Scientist: The target is the archaeal DNA/RNA-binding protein Alba: MEQPTIEPISQKERAIPQAAQPKPAAGPAPAAMKDKKPESPRQDDNVVYIGKKDVMGYVLAVVTNFNRGSTEVVIKARGQLISRAVDVEEIVKRRFLPNVKIKGIRVMTEDLQNRTGQQSNVSAIEIILSK

The starting nanobody, numbered sequentially along its chain, is: QVQLQESGGGLVQAGGSLRLSCAASGSVTKNNFMGWYRQAPGKQREFVAISHKGEIIYAGSVKGRFTISRDNAKNTVYLQMNSLEPEDTAVYYCNVFKKMEFYWGQGTQVTVSA

Predicted starting complex, target first:
Amino acid sequence: MEQPTIEPISQKERAIPQAAQPKPAAGPAPAAMKDKKPESPRQDDNVVYIGKKDVMGYVLAVVTNFNRGSTEVVIKARGQLISRAVDVEEIVKRRFLPNVKIKGIRVMTEDLQNRTGQQSNVSAIEIILSK
Amino acid sequence: QVQLQESGGGLVQAGGSLRLSCAASGSVTKNNFMGWYRQAPGKQREFVAISHKGEIIYAGSVKGRFTISRDNAKNTVYLQMNSLEPEDTAVYYCNVFKKMEFYWGQGTQVTVSA
């Protein structure tokens, strides 16, 4: 078998192409955000909401969902976390589950409102991954 | 700078066991993702087992047979492989994810004979 498997020592392989790296996330933790539920009715939650924790935690949540038998996982993110949603899905496909593909992507504006009526419009994304 | 050194590969009969070790440089911390991937001849590299902040995930093909463990004081990750099958034959690679990059060792060969 003439497979060229020569790999140099201490190989470095970027999880995301260098040109696609976003600037560092600098957003403060939302101190008093109201708990906003998704549309409530799911009994088997196949949705991963992207937050400010480390990216690999979200990657593993997606992988775990597929390993438990889900055929689809939806990744949701808002605002500056949208680029992180793209990072999560690419790492899942490239490093964990190469048979998973993007079934669809939706982008929208969401209105966030607290109890005082203060309104914030934020961009959002949903990335639908399927086997 | 990340440096990874695998050891523990070899030839074993089906049903046997092997334990792989991977020592990581001191720049790797307990918070870094560490794990094992493998690549059989003619196939793509696939994940085997990973450990990240106490969470452990296995590929379905090895669940129940393989166990990953981590010694943070030694910056070392282990893969205990039991009930080995010929289909487990591959080069096994230690891996770290740090600063959005995956780092790989040179690999250690595991060969499982019938």

All structures and binding outcomes here are computed rather than measured.

In the first step, do the binder changes F33→Y, Y58→F and E101→Y weaken its hold on the target?

Colleague: No, the predicted hold becomes firmer, making this the current lead. In CDR1, F33 lies against target M56 and F96. Tyrosine adds a hydroxyl, and Y33 hydrogen-bonds to target D54 and the G57 backbone while touching M56 and L60, though binder H52 loses its contacts. In CDR2, the F58 backbone bonds to target N67. In CDR3, Y101 trades salt bridges with target K12 and R14 for packing along that stretch. No single change can take the credit.

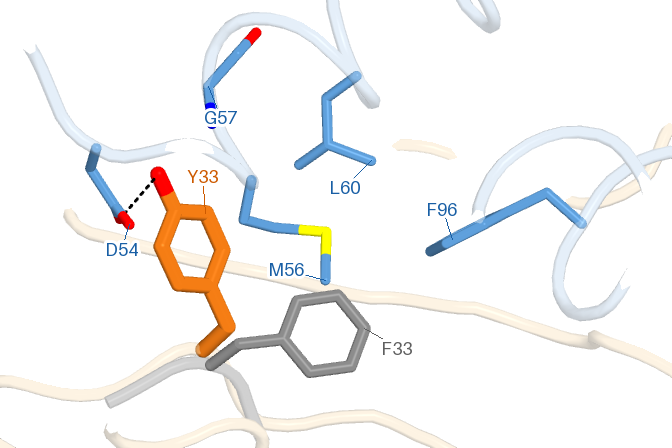
Binder F33→Y, with the old side chain gray, the new one orange, and target D54, M56, G57, L60 and F96 blue. These views use one predicted model apiece and draw its polar contacts as dashes; some don't hold up in repeat predictions, and the text doesn't count them.

Scientist: Does the F97→R, M100→E and F102→T variant gain or lose affinity against the current lead?

Colleague: It loses a great deal of predicted affinity. The original CDR3 residues cover hydrophobic target side chains, including I16, V55, M56 and I91. Two charges and a small polar group probably suit that surface poorly, but the variant cannot be placed reliably, so its contacts are unknown.

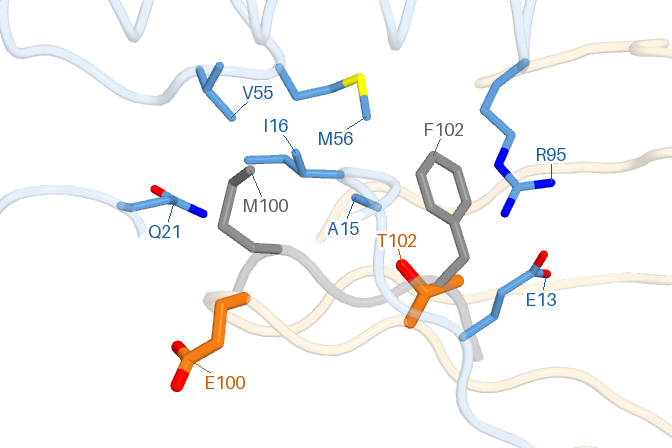
Binder M100→E and F102→T, laid onto the earlier pose, near target A15, I16, V55, M56 and R95.

Scientist: What is the net effect of Y33→V, I57→S and Y101→N?

Colleague: A large net loss in predicted binding, with no dependable pose. Valine cannot make the side-chain hydrogen bonds of Y33, serine offers target L60 less hydrophobic surface, and asparagine removes the ring lying along target K12 to R14. Any of these might contribute.

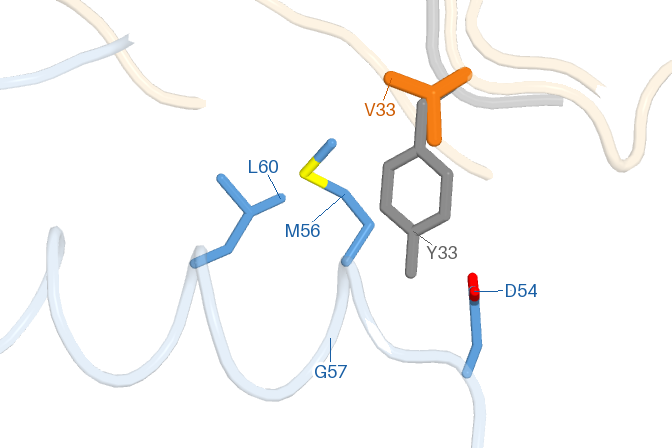
Binder Y33→V, laid onto the earlier pose, near target D54, M56, G57 and L60.

Scientist: Do Y33→R and Y103→D loosen the hold?

Colleague: Yes, the modelled hold is greatly reduced, and the binder's placement is uncertain. Arginine could in principle pair with target D54, but it would also bring charge beside target M56 and L60. In CDR3, aspartate removes the ring resting on target K12. Any new attraction apparently fails to compensate.

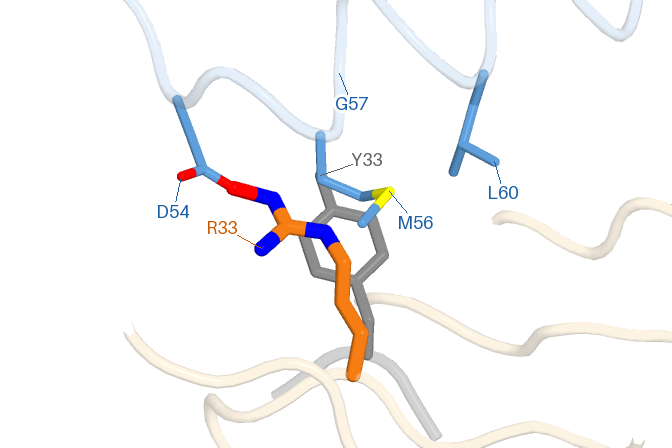
Binder Y33→R with target D54, M56, G57 and L60.

Scientist: Explain whether I57→V with F58→Y gains or loses affinity.

Colleague: It gains predicted affinity and becomes the current lead. The smaller V57 still touches target L60. Position 58, back to its original tyrosine, keeps its bond to target N67, which uses the binder's backbone. These unchanged contacts do not explain the gain.

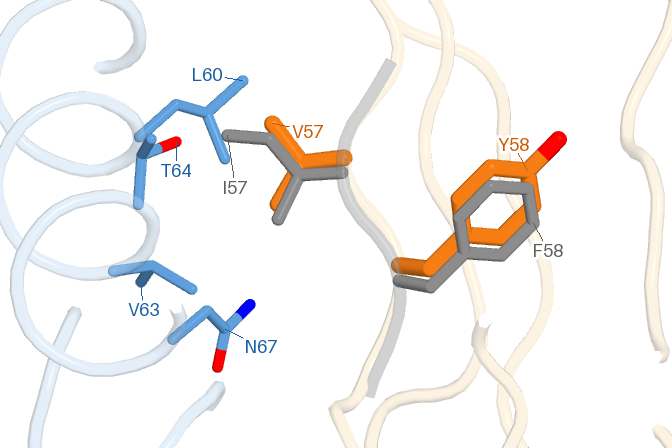
Binder I57→V and F58→Y with target L60, V63, T64 and N67.

Scientist: What do H52→F and I56→L, both in CDR2, do to binding overall?

Colleague: They bring a large predicted loss. Neither position touches the target consistently in the current lead, and L56 still does not. F52 settles against target D54, M56, G57 and L60, while binder Y33 loses its contacts with target D54 and L60. The two rings may compete for one patch, at a cost that new packing elsewhere does not repay.

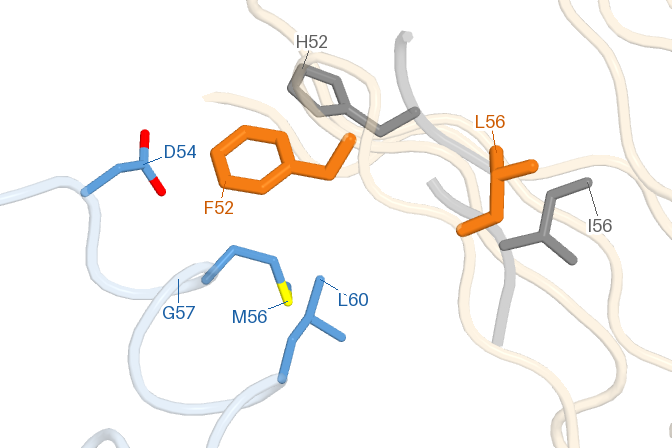
Binder H52→F and I56→L with target D54, M56, G57 and L60.

Scientist: Does the step with I50→G, F97→L and Y101→D reduce the binder's grip?

Colleague: Yes, the predicted grip is much weaker. Glycine removes a CDR2 contact with target L60, and L97 keeps target M56 but no longer reaches V55. D101 forms salt bridges with target K12 and R14, while binder Y33 loses its bond to target D54. The lost contacts plausibly outweigh the new charge pairs.

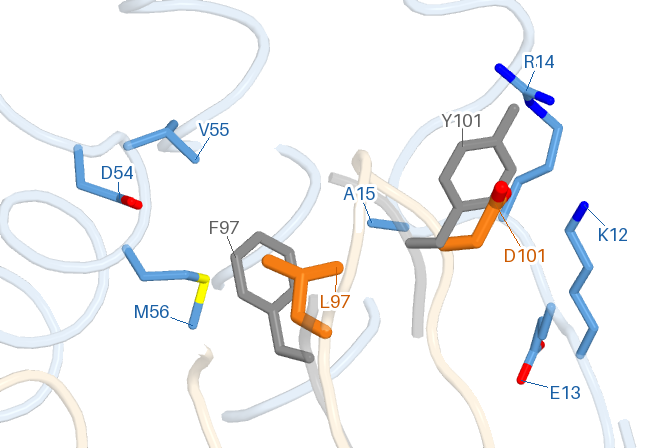
Binder Y101→D and F97→L with target K12, R14, V55 and M56.

Scientist: Is affinity gained or lost with Y101→W and F102→Y?

Colleague: Predicted affinity is lost. W101 covers the same stretch as tyrosine but lacks its hydrogen bond to target R14. Y102 keeps the backbone pairing with target E13 but loses target I91, perhaps because a hydroxyl sits poorly on that nonpolar surface. Binder Y33 also lets go of target D54.

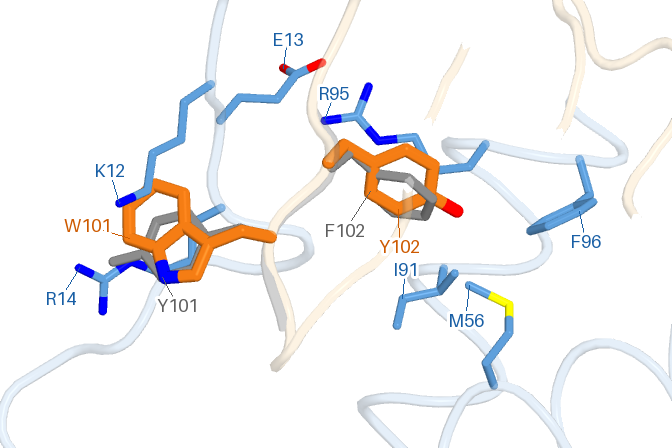
Binder F102→Y and Y101→W with target K12, E13, R14, M56, I91 and R95.

Scientist: What is the net result of Y33→F, Y101→D and F102→H?

Colleague: A large loss in computed binding. Phenylalanine lacks the hydroxyl for bonding to target D54 and G57, aspartate removes the ring at 101, and histidine brings polarity to the spot facing target M56 and I91. Without a trustworthy pose, these remain possible causes.

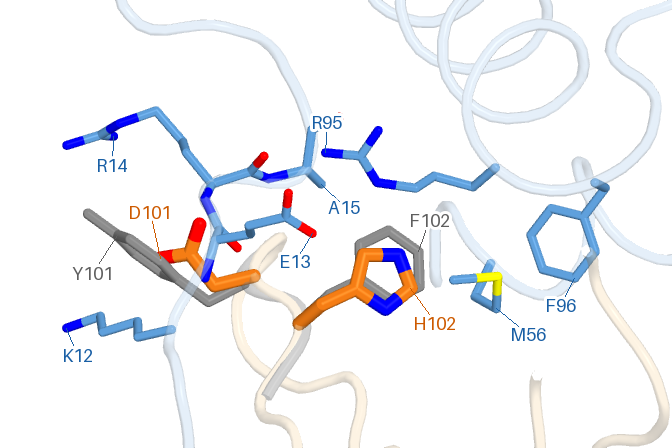
Binder F102→H and Y101→D, laid onto the earlier pose, near target K12, R14, M56 and R95.

Scientist: Do Y33→E and F102→E weaken the hold?

Colleague: Yes, the expected hold falls sharply, and no clear pose emerges. In the current lead's arrangement, E33 would face the like charge of target D54. E102 might attract target R95, but would put a carboxylate where a ring covers target A15, M56 and I91. Both seem costly.

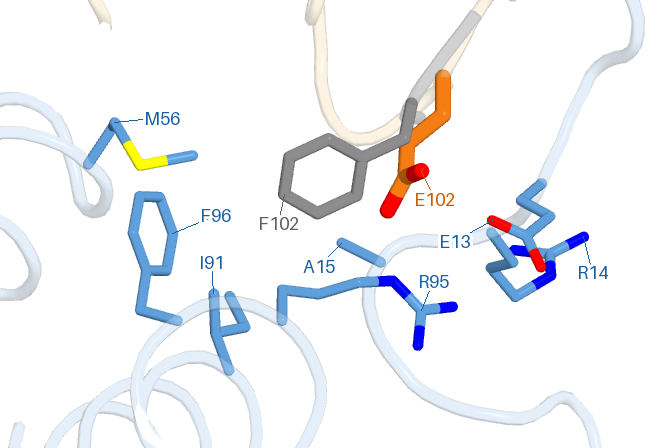
Binder F102→E, laid onto the earlier pose, near target A15, M56, I91 and R95.

Scientist: Does the Y101→R and F102→V variant gain or lose affinity?

Colleague: It is predicted to lose heavily. R101 makes no lasting contact, possibly repelled by target K12 and R14. V102 only grazes target R95, where phenylalanine also reaches A15, M56 and I91. The binder shifts, losing the backbone bonds from its V2 and L4 to target S10.

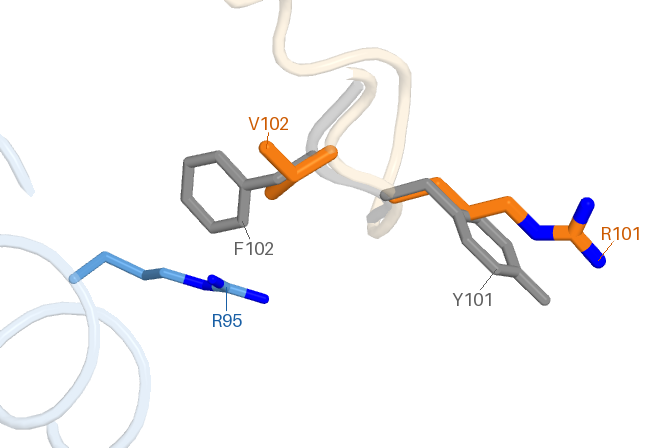
Binder F102→V and Y101→R near target R95, with the old binder laid onto the new pose.

Scientist: What is the net effect of Y33→M, V57→I and Y101→P?

Colleague: A large net loss is predicted. M33 retains only target M56, while I57 still meets target L60. P101 has no stable contact, and the binder moves, losing the backbone pairing of its M100 with target A15. Proline may distort this part of CDR3, though its effect is not isolated.

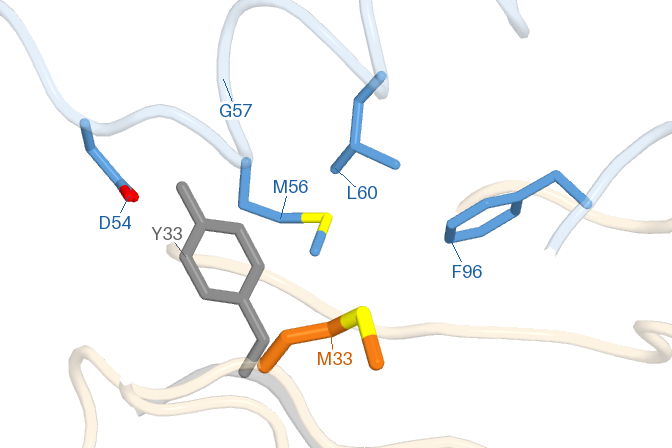
Binder Y33→M with target D54, M56, G57, L60 and F96.

Scientist: Do Y33→A, E55→K and Y101→V reduce how well the binder holds on?

Colleague: No, the predicted hold becomes firmer, and this is now the current lead. A33 touches only target M56, V101 loses the tyrosine's contacts, and K55 in CDR2 newly rests against target L60. The pose shifts: binder I50 gains target M56 and F96, and binder H52 bonds to target D54. Alanine may leave room for CDR2 to engage. However, similar gains accompany the previous step's loss, so the contacts explain this only partly.

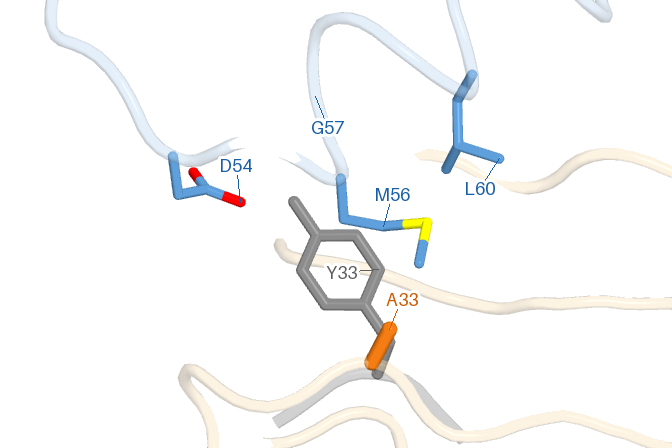
Binder Y33→A with target D54, M56, G57 and L60.

Scientist: Explain whether I50→L with K53→L gains or loses affinity against that lead.

Colleague: It loses modelled affinity. L50 meets target M56, L60 and F96, as isoleucine does, but L53 gives up a CDR2 salt bridge with target D54. That lost charge pair is a likely cause, although the pose also moves and the different branching at 50 could matter.

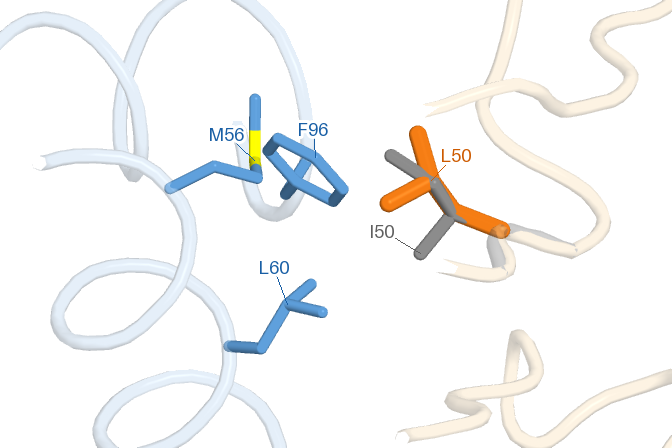
Binder I50→L near target M56, L60 and F96, with the old binder laid onto the new pose.

Scientist: How does binding fare overall with K53→Q, Y58→M and F97→L?

Colleague: It suffers a large predicted loss. Neutral Q53 drops the salt bridge with target D54, L97 keeps target M56 but loses I91, and binder K55 leaves target L60. M58 preserves the backbone bond to target N67. The missing charge and reduced packing probably both contribute.

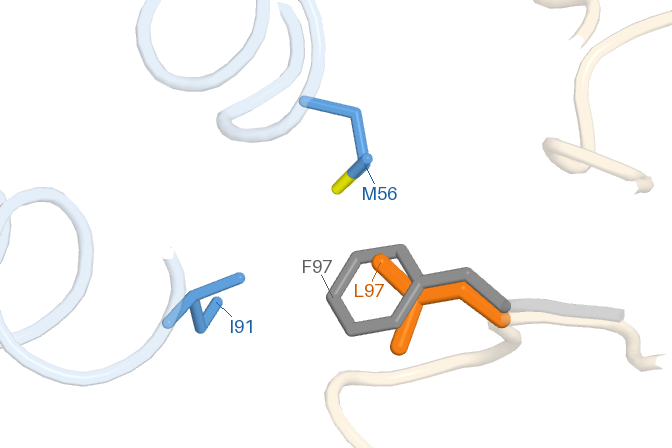
Binder F97→L with target M56 and I91.

Scientist: Which design comes out best overall?

Colleague: The one carrying F33→A, E55→K, I57→V and E101→V relative to the start. It is predicted to bind far better than the starting nanobody, with a confidently modelled interface. Its sequence is: QVQLQESGGGLVQAGGSLRLSCAASGSVTKNNAMGWYRQAPGKQREFVAISHKGKIVYAGSVKGRFTISRDNAKNTVYLQMNSLEPEDTAVYYCNVFKKMVFYWGQGTQVTVSA

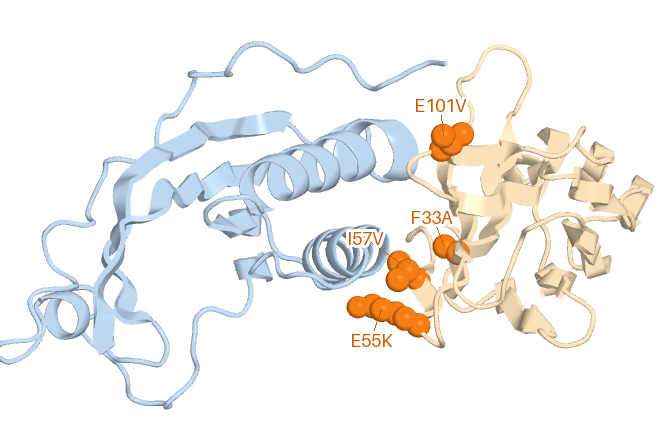
The whole final complex, with the target pale blue, the binder pale orange, and side chains that differ from the start as orange spheres.

Scientist: What does this target want from a binder?

Colleague: The predictions favor hydrophobic cover for the target's helical surface at V55, M56, L60, I91 and F96. The binder supplies it through I50 and V57 in CDR2, F97, M100 and F102 in CDR3, and framework F47. Polar contacts complete the interface: binder H52 and a positive K53 engage target D54, the binder's Y58 backbone bonds to target N67, and framework Y37 bonds to the backbone of target R95.

Binder positions 33 and 101 appear to depend on context, since two tyrosines serve in one pose, and alanine with valine in another. Salt bridges from position 101 seem dispensable.

The predictions also favor keeping phenylalanine at binder positions 97 and 102, as every variant replacing either fares worse, though always alongside other changes. With the same caution, they argue against charges at 33 or on the hydrophobic CDR3 contacts, crowding Y33 with phenylalanine at 52, stripping the side chain from 50, proline at 101, and neutralizing K53.